# Antibody variants against a TfoX N-terminal domain protein

The target was a TfoX N-terminal domain-containing protein from Eubacteriales, possibly a single domain of it. The site lay across several strands, their neighbouring loops and part of a helix.

Target sequence: MGYPEDGVVQTWLDALQGLNVRVKKMFGCYCLYCDNQPVGWLHEGVLSLREVGLTYLPDHLKRPSPGDSIQEIPIPLDDCHCLWLPQAVQDTADRRKEQGKGPHERKSRG

Starting Fv: VH: QVQLQESGPGLVKPSQTLSLTCSFSGFSLTDVRVLVGWIRQPSGKGLEWLAHIDSEDLKKYNPSLKSRLTISKDTSKNQVSLKITSVTAADTAVYFCARFFRTMFALDSWGQGTLVTVSS VL: DIQMTQSTSSLSASVGDRVTITCRASQSIWLMLNWYQQKPGKAVKLLIYWGNVLQSGVPSRFSGSGSGTDYTLTISSLQQEDFATYFCQQVSSTSMTFGQGTKLEIK

Backbone model:
């Protein structure tokens, strides 16, 4: 029997079950990892996904402007079963992974 | 513009309680994404995290100092306070307050620090 | 506690040099690592968070890299204003800890 707050986190994990995801509890919230990249955080039923410039996200999501101090996209729990969500999480992880490579590790010349 | 400023007693005698206040502007502890915390630095040494508090009054303390630390806030005054009981010379340091932005997992704005010396 | 080690306490370099500062964690911290700049008489400044994300307003000559236990701050072309002490910090646990600092001296 899990702790009651963990039920919402488990709902997000179930929606992402085809991906290599895990969470780590930190500072009163959960950091979401995909392919060992931190891609966002979970707090009070919201997944705040790191802004990496995805072009296909629905218009109702509030996205940061360039230069805003907060570069995240809040995704409400009502969206957890949307078909775009697993792709958004995976694409965010892939872009984060490319940011962490040194020049000699990249597949394409930058 | 985010600003934080520490105030403290400057000099404290051993065994007394050290009291510090952080006054800040440009943000509010009504924002659930924000915590305010305390970090100290003894002369010529590294940084040591002490405590932080969030908008919901969730408090976390450095475990090695927890029995001596009390953090509190006054949201309407934009203030966070720290008390350290039973001070010794080891508590002599520059004390900083800083804002922790939860979704960055980082101390994104710091005060300039205030020196506290513990001496007879 | 997760121990953070900056093996170099002091580093000298010339304007225009490429400088690297290293930080090692006692266990994997999964990119939950920040870099800060401290100058005498000034507030500490966040440079890099999430291991490699550049803070707004920080010059693009600063970059972060690494994974697992080993992390690096790089300054691609050192400027006069980059004289400072640099700290890494882990935030992978609720008990955040800092490296000891690396003092970068120009010339």

Numbering is sequential along each chain. All structures and outcomes were computed predictions, untested by experiment. Each step mutated the best design so far, called the parent.

## Step 1

Heavy-chain Lys60, which had no stable target contact, was mutated to Phe. The variant was predicted to bind far more strongly and became the parent. Phe60 packed against target Phe27, as did heavy-chain Trp49, probably giving that ring better hydrophobic cover.

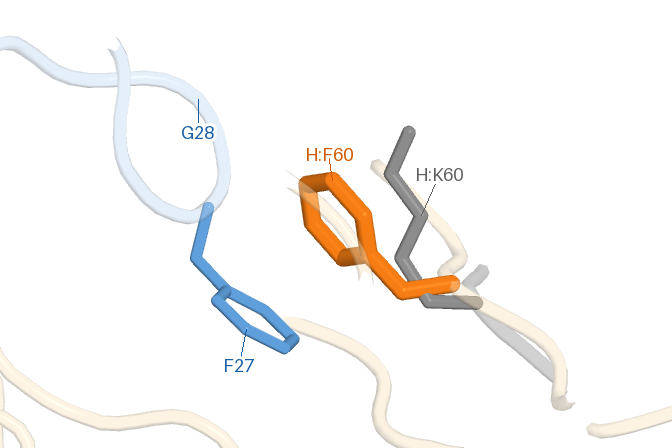
Heavy-chain Lys60 to Phe near target Phe27 and Gly28, with the old side chain gray, the new orange and the target blue. Each close-up shows one of several predicted models, with close polar atoms joined by dashes; the text follows the consensus of the predictions, so the two can differ.

## Step 2

Heavy-chain Phe60 to Pro and Phe105 to Tyr came with light-chain Tyr49 to Pro and Thr94 to Asp. On the target, Phe60 had touched Phe27; Phe105, Met26, Cys29, Cys31 and Trp41; and Tyr49, Arg50. Thr94 had grazed Phe27.

Against the parent, the predicted hold was far looser. Pro49 lost target Arg50 and Tyr105 lost Cys29; the prolines may also have strained the backbone.

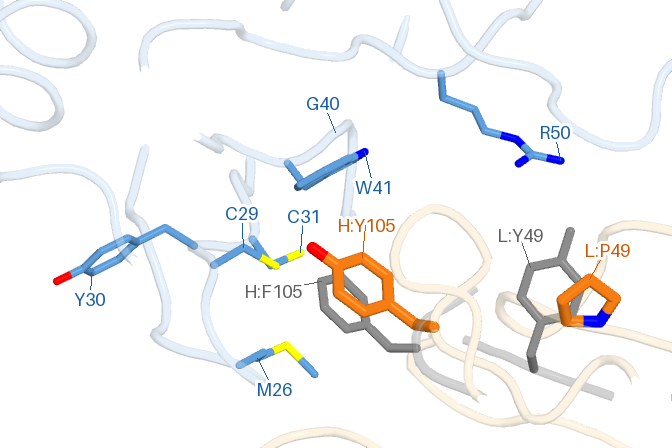
Heavy-chain Phe105 to Tyr and light-chain Tyr49 to Pro, with target Met26, Cys29, Trp41 and Arg50.

## Step 3

Heavy-chain Phe60 went to His and Thr103 to Ala; they had contacted target Phe27 and Glu72, respectively. The modelled effect was a tighter hold, and both mutations were kept. His60 stayed against Phe27, Ala103 made little contact, and heavy-chain Glu56 gained a hydrogen bond to target His43. The contacts offered no clear explanation.

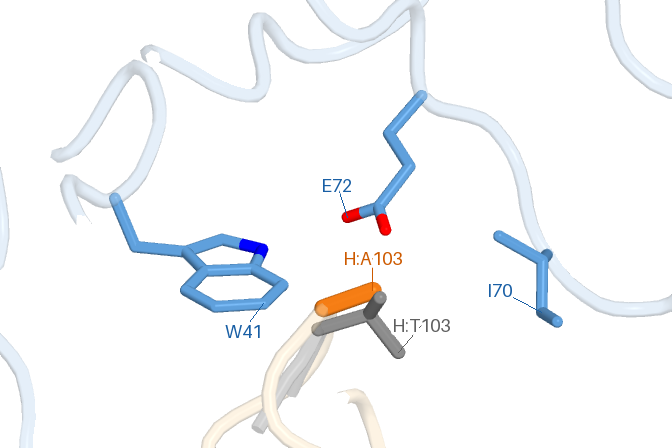
Heavy-chain Thr103 to Ala near target Trp41, Ile70 and Glu72.

## Step 4

Heavy-chain Arg33 to Glu and Phe101 to Tyr joined light-chain Ser93 to Tyr and Ser95 to Lys. The heavy-chain pair had touched target Ile70, with Arg33 also on Trp41. Ser93 had met target Lys25 and Met26, and Ser95 had brushed Phe27.

The variant was predicted to bind less strongly than the parent. Glu33 hydrogen-bonded to target Trp41 and His43, and Tyr101 to Glu72, but both left Ile70. The polar contacts perhaps failed to repay the lost packing.

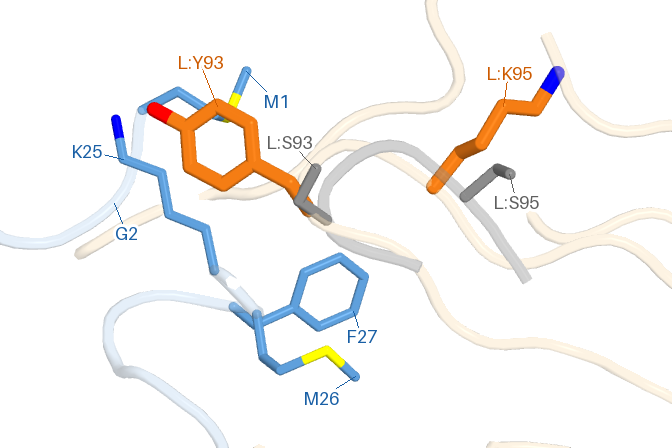
Light-chain Ser93 to Tyr and Ser95 to Lys beside target Lys25, Met26 and Phe27.

## Step 5

Light-chain Trp30, against target Arg22, Lys24 and Tyr33, became Glu, and light-chain Val91, against target Met26 and Phe27, became Ile. The predicted hold was neither firmer nor looser, so the parent stayed. Ile91 kept the same partners, while Glu30 formed salt bridges with Arg22 and Lys24, apparently an even trade for ring packing.

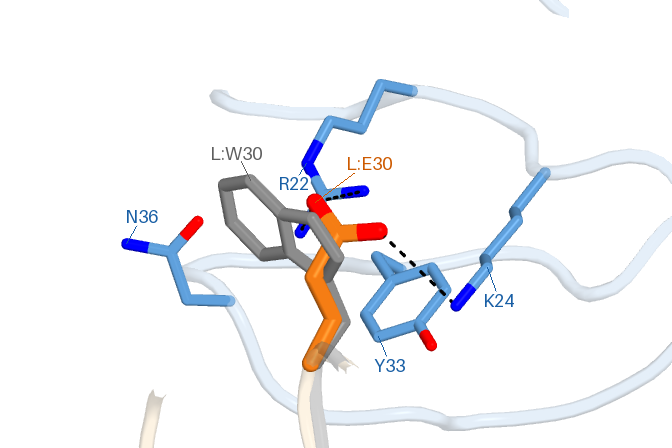
Light-chain Trp30 to Glu near target Arg22, Lys24 and Tyr33.

## Step 6

Heavy-chain Phe101 to Tyr and Phe105 to Trp altered the rings on target Ile70 and the patch around Cys31, respectively. Together they loosened the modelled hold. Tyr101 kept Ile70, but Trp105 lost Cys31, so the larger ring may have fitted poorly.

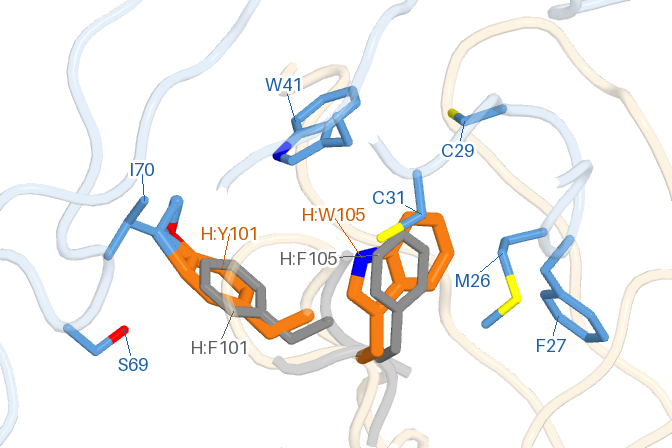
Heavy-chain Phe105 to Trp and Phe101 to Tyr, with target Met26, Cys31, Trp41 and Ile70.

## Step 7

Heavy-chain His60, resting on target Phe27, went back to Phe. Predicted binding was about as strong as before, and the parent was retained. Either ring packed against Phe27, suggesting that heavy-chain Thr103 to Ala had supplied the gain in step 3.

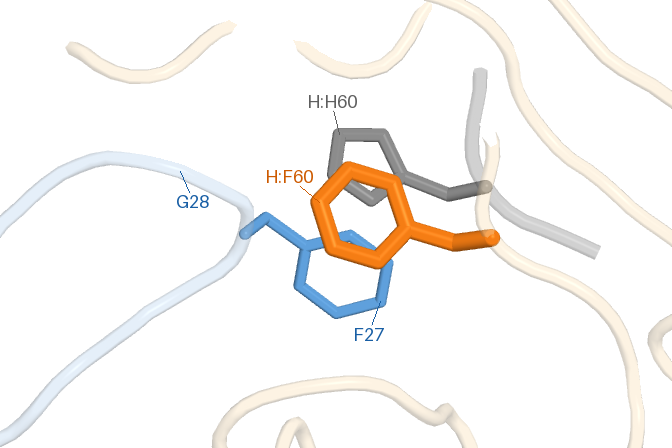
Heavy-chain His60 to Phe beside target Phe27 and Gly28.

## Step 8

Light-chain Trp30 to Asp removed the ring lying against target Arg22, Lys24 and Tyr33. The computed hold roughly matched that of the parent, which stayed. Like Glu, Asp paired with both basic residues and kept the backbone hydrogen bond to Tyr33, probably offsetting the lost packing.

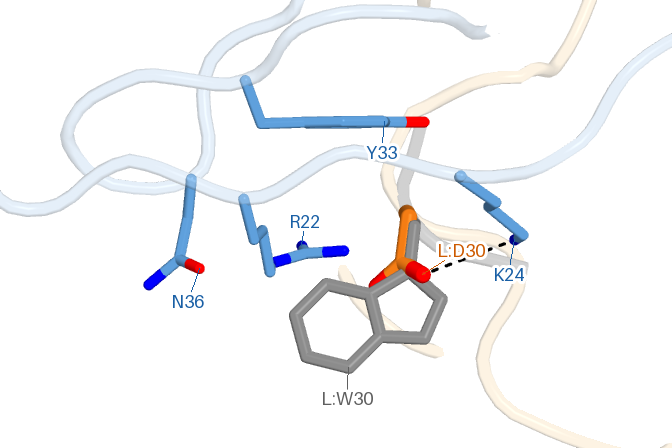
Light-chain Trp30 to Asp near target Arg22, Lys24 and Tyr33.

## Step 9

Heavy-chain Glu56 to Arg and His60 to Phe accompanied light-chain Trp30 to Asp and Val53 to Glu. Glu56 had bonded to target His43 near the like-charged Glu44, and Val53 had skimmed target Arg50 and Arg96. His60 and Trp30 had sat as described above.

The predicted hold tightened, and all four were carried forward. Arg56 hydrogen-bonded to the backbone of target Gly2 and Gly28, while Glu53 formed salt bridges with Arg50 and Arg96. The other two mutations had each been neutral alone, so better charge matching at one or both of these sites was the likely cause.

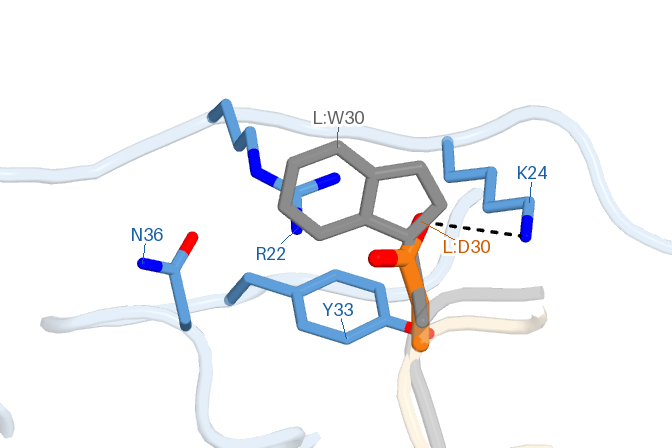
Light-chain Trp30 to Asp with target Arg22, Lys24, Tyr33 and Asn36.

## Step 10

Light-chain Val91, touching target Met26 and Phe27, became Leu, and light-chain Ser95, at the edge of Phe27, became Val. The variant was expected to bind about as strongly as the parent and was not kept. Contacts were unchanged, suggesting spare room at both positions.

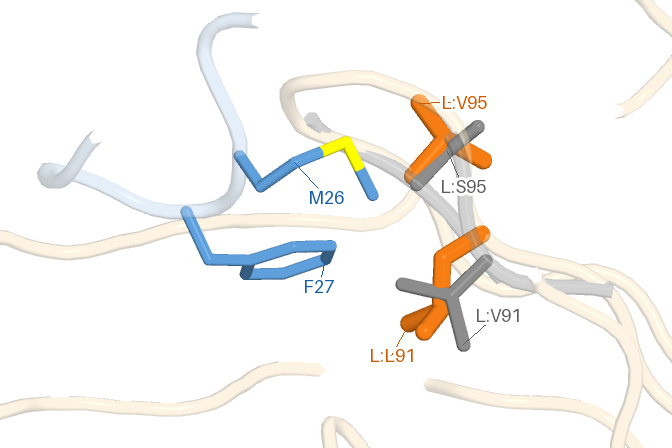
Light-chain Val91 to Leu and Ser95 to Val near target Met26 and Phe27.

## Step 11

Light-chain Asp30 went to Asn and Met32 to Thr. Asp30 had paired with target Arg22 and Lys24, and Met32 had spanned target Met26 and Pro38.

Judged against the parent, the modelled hold was much looser. Asn30 exchanged the salt bridges for a hydrogen bond to Arg22, and Thr32 fell short of Pro38. Either loss could have mattered.

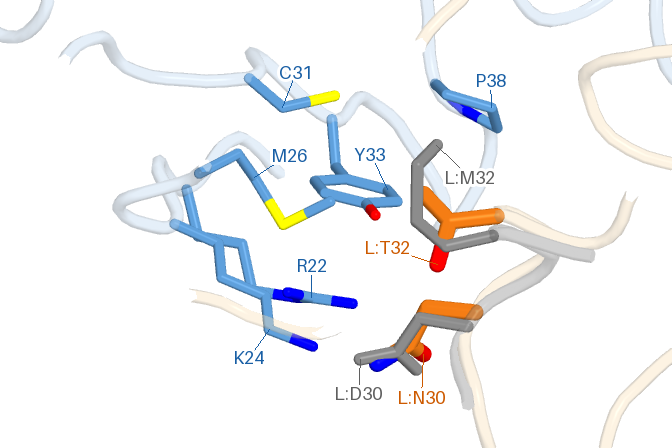
Light-chain Asp30 to Asn and Met32 to Thr, with target Arg22, Lys24, Met26 and Pro38.

## Step 12

Heavy-chain Phe60, on target Phe27, became Leu, and light-chain Leu31, on target Gln37 and Pro38, became Asp. The predicted effect was a far looser hold. Asp31 gained a salt bridge to target Arg96 but left Gln37. Leu60 still met Phe27, although heavy-chain Arg56 lost its bond to target Gly28. Poorer packing may have outweighed the new charge pair.

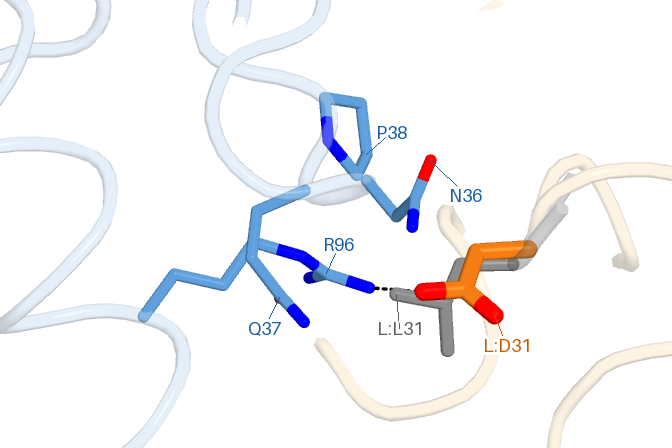
Light-chain Leu31 to Asp near target Gln37, Pro38 and Arg96.

## Step 13

Light-chain Val91 to Met and Ser95 to Phe revisited the positions beside target Met26 and Phe27. Binding was predicted to be about as strong, so the parent stood. Met91 touched only Phe27, and even Phe95 hardly reached the target, which may explain its lack of effect.

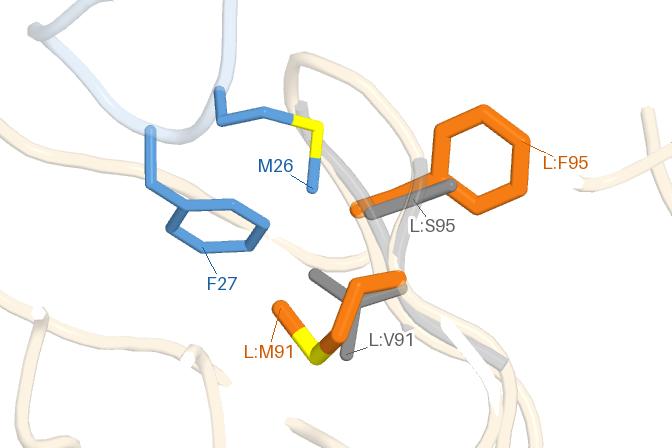
Light-chain Val91 to Met and Ser95 to Phe beside target Met26 and Phe27.

## Step 14

Heavy-chain Ala103 to Tyr came with light-chain Trp50 to Asp, Asn52 to Asp and Met96 to Val. Ala103 had made little contact. Trp50 had covered target Pro38, Val39, Arg50 and Arg96, Asn52 had met target Arg96 and Gly100, and Met96 had touched target Phe27.

Beside the parent's, the computed hold was far looser. Asp50 and Asp52 formed salt bridges with target Arg50 and Arg96, respectively, and Tyr103 reached target Gln71 and Glu72. Losing the broad tryptophan surface was a plausible cause, though it was not tested alone.

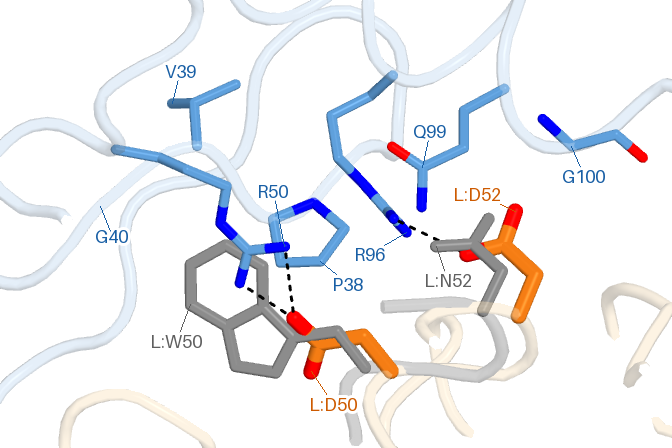
Light-chain Trp50 to Asp and Asn52 to Asp, with target Pro38, Arg50, Arg96 and Gly100.

## Step 15

Light-chain Leu31 to Thr shortened the side chain lying on target Gln37 and Pro38. This loosened the predicted hold. Thr31 merely brushed Pro38, suggesting that leucine's nonpolar reach mattered.

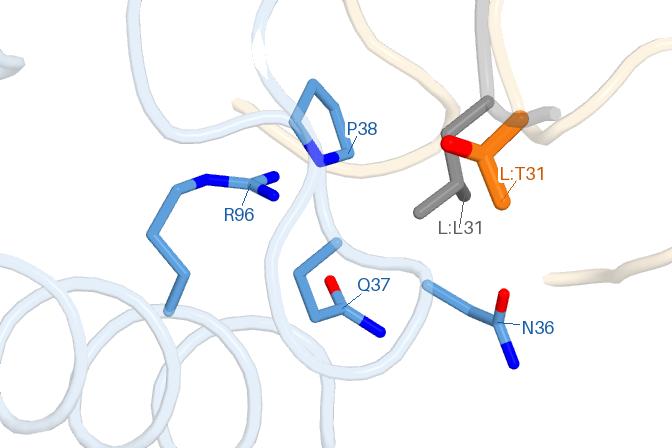
Light-chain Leu31 to Thr near target Gln37 and Pro38.

## Step 16

Heavy-chain Phe60 to Val and Met104 to Tyr joined light-chain Met32 to Leu and Ser92 to Ile. Phe60 had contacted target Phe27, and Met32 target Met26 and Pro38; the others had been peripheral.

The variant was predicted to bind far less strongly than the parent. Leu32 traded target Pro38 for Tyr33, and Ile92 reached target Lys24. Val60 kept Phe27, but heavy-chain Trp49 lost it. Disturbed packing around Phe27 and Pro38 probably contributed.

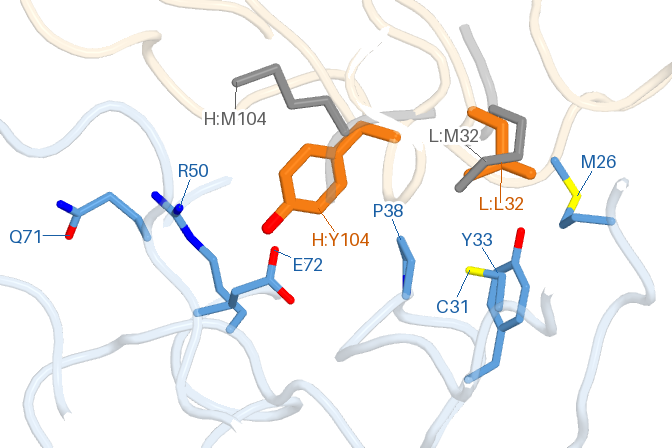
Light-chain Met32 to Leu and heavy-chain Met104 to Tyr, with target Met26, Tyr33, Pro38 and Glu72.

## Step 17

Light-chain Leu31, on target Gln37 and Pro38, became Ser, and light-chain Val91, on target Met26 and Phe27, became Met. Relative to the parent, the modelled hold was looser. Met91 retained both partners and had been tolerated in step 13, so Ser31, which scarcely reached Pro38, was the likelier cause.

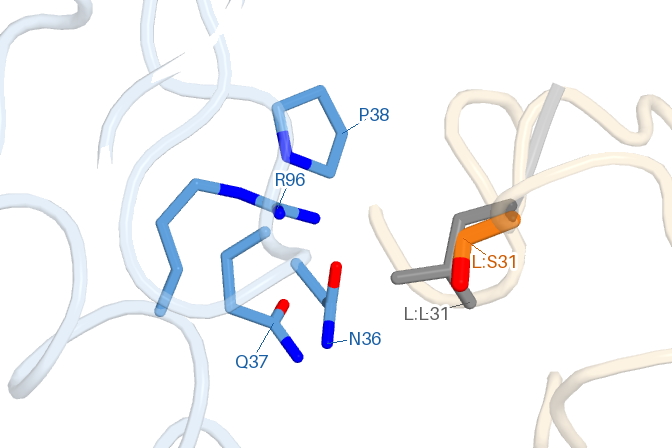
Light-chain Leu31 to Ser near target Gln37 and Pro38.

## What the predictions favored

The step 9 design ranked best, with predicted binding far stronger than the start's. It carried heavy-chain Glu56 to Arg, Lys60 to Phe and Thr103 to Ala, plus light-chain Trp30 to Asp and Val53 to Glu.

Final Fv: VH: QVQLQESGPGLVKPSQTLSLTCSFSGFSLTDVRVLVGWIRQPSGKGLEWLAHIDSRDLKFYNPSLKSRLTISKDTSKNQVSLKITSVTAADTAVYFCARFFRAMFALDSWGQGTLVTVSS VL: DIQMTQSTSSLSASVGDRVTITCRASQSIDLMLNWYQQKPGKAVKLLIYWGNELQSGVPSRFSGSGSGTDYTLTISSLQQEDFATYFCQQVSSTSMTFGQGTKLEIK

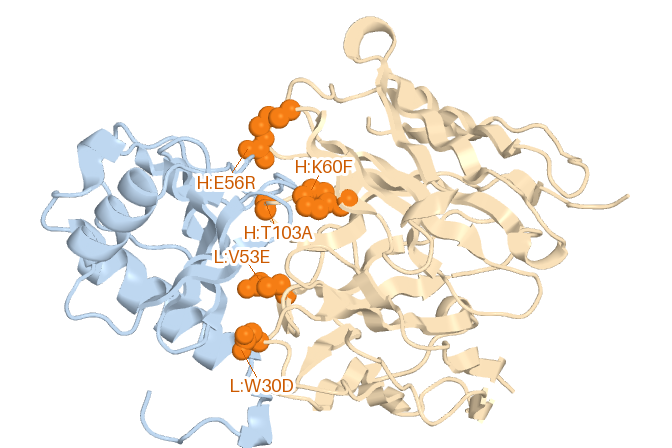
The final complex, target pale blue and binder pale orange, with side chains that differ from the start as orange spheres.

The predictions favored enclosing target Phe27, with Phe or His at heavy-chain 60 alongside heavy-chain Trp49 and Phe100. The best designs also kept heavy-chain Phe105 on target Met26, Cys29, Cys31 and Trp41, and large nonpolar side chains around target Pro38: light-chain Leu31, Met32 and Trp50.

Around this core, they favored matching charges: Arg at heavy-chain 56, where Glu had faced target Glu44, and Glu at light-chain 53 by target Arg50 and Arg96. Light-chain 30 accepted Trp or an acid, light-chain 91 took several aliphatic residues, and a small Ala appeared to suit heavy-chain 103.

The clearest thing to avoid was a short polar residue at light-chain 31. Prolines, non-aromatic residues at heavy-chain 60, larger rings at heavy-chain 105 and trading core packing for salt bridges also fared poorly in the predictions, though those mutations were only tried in combinations.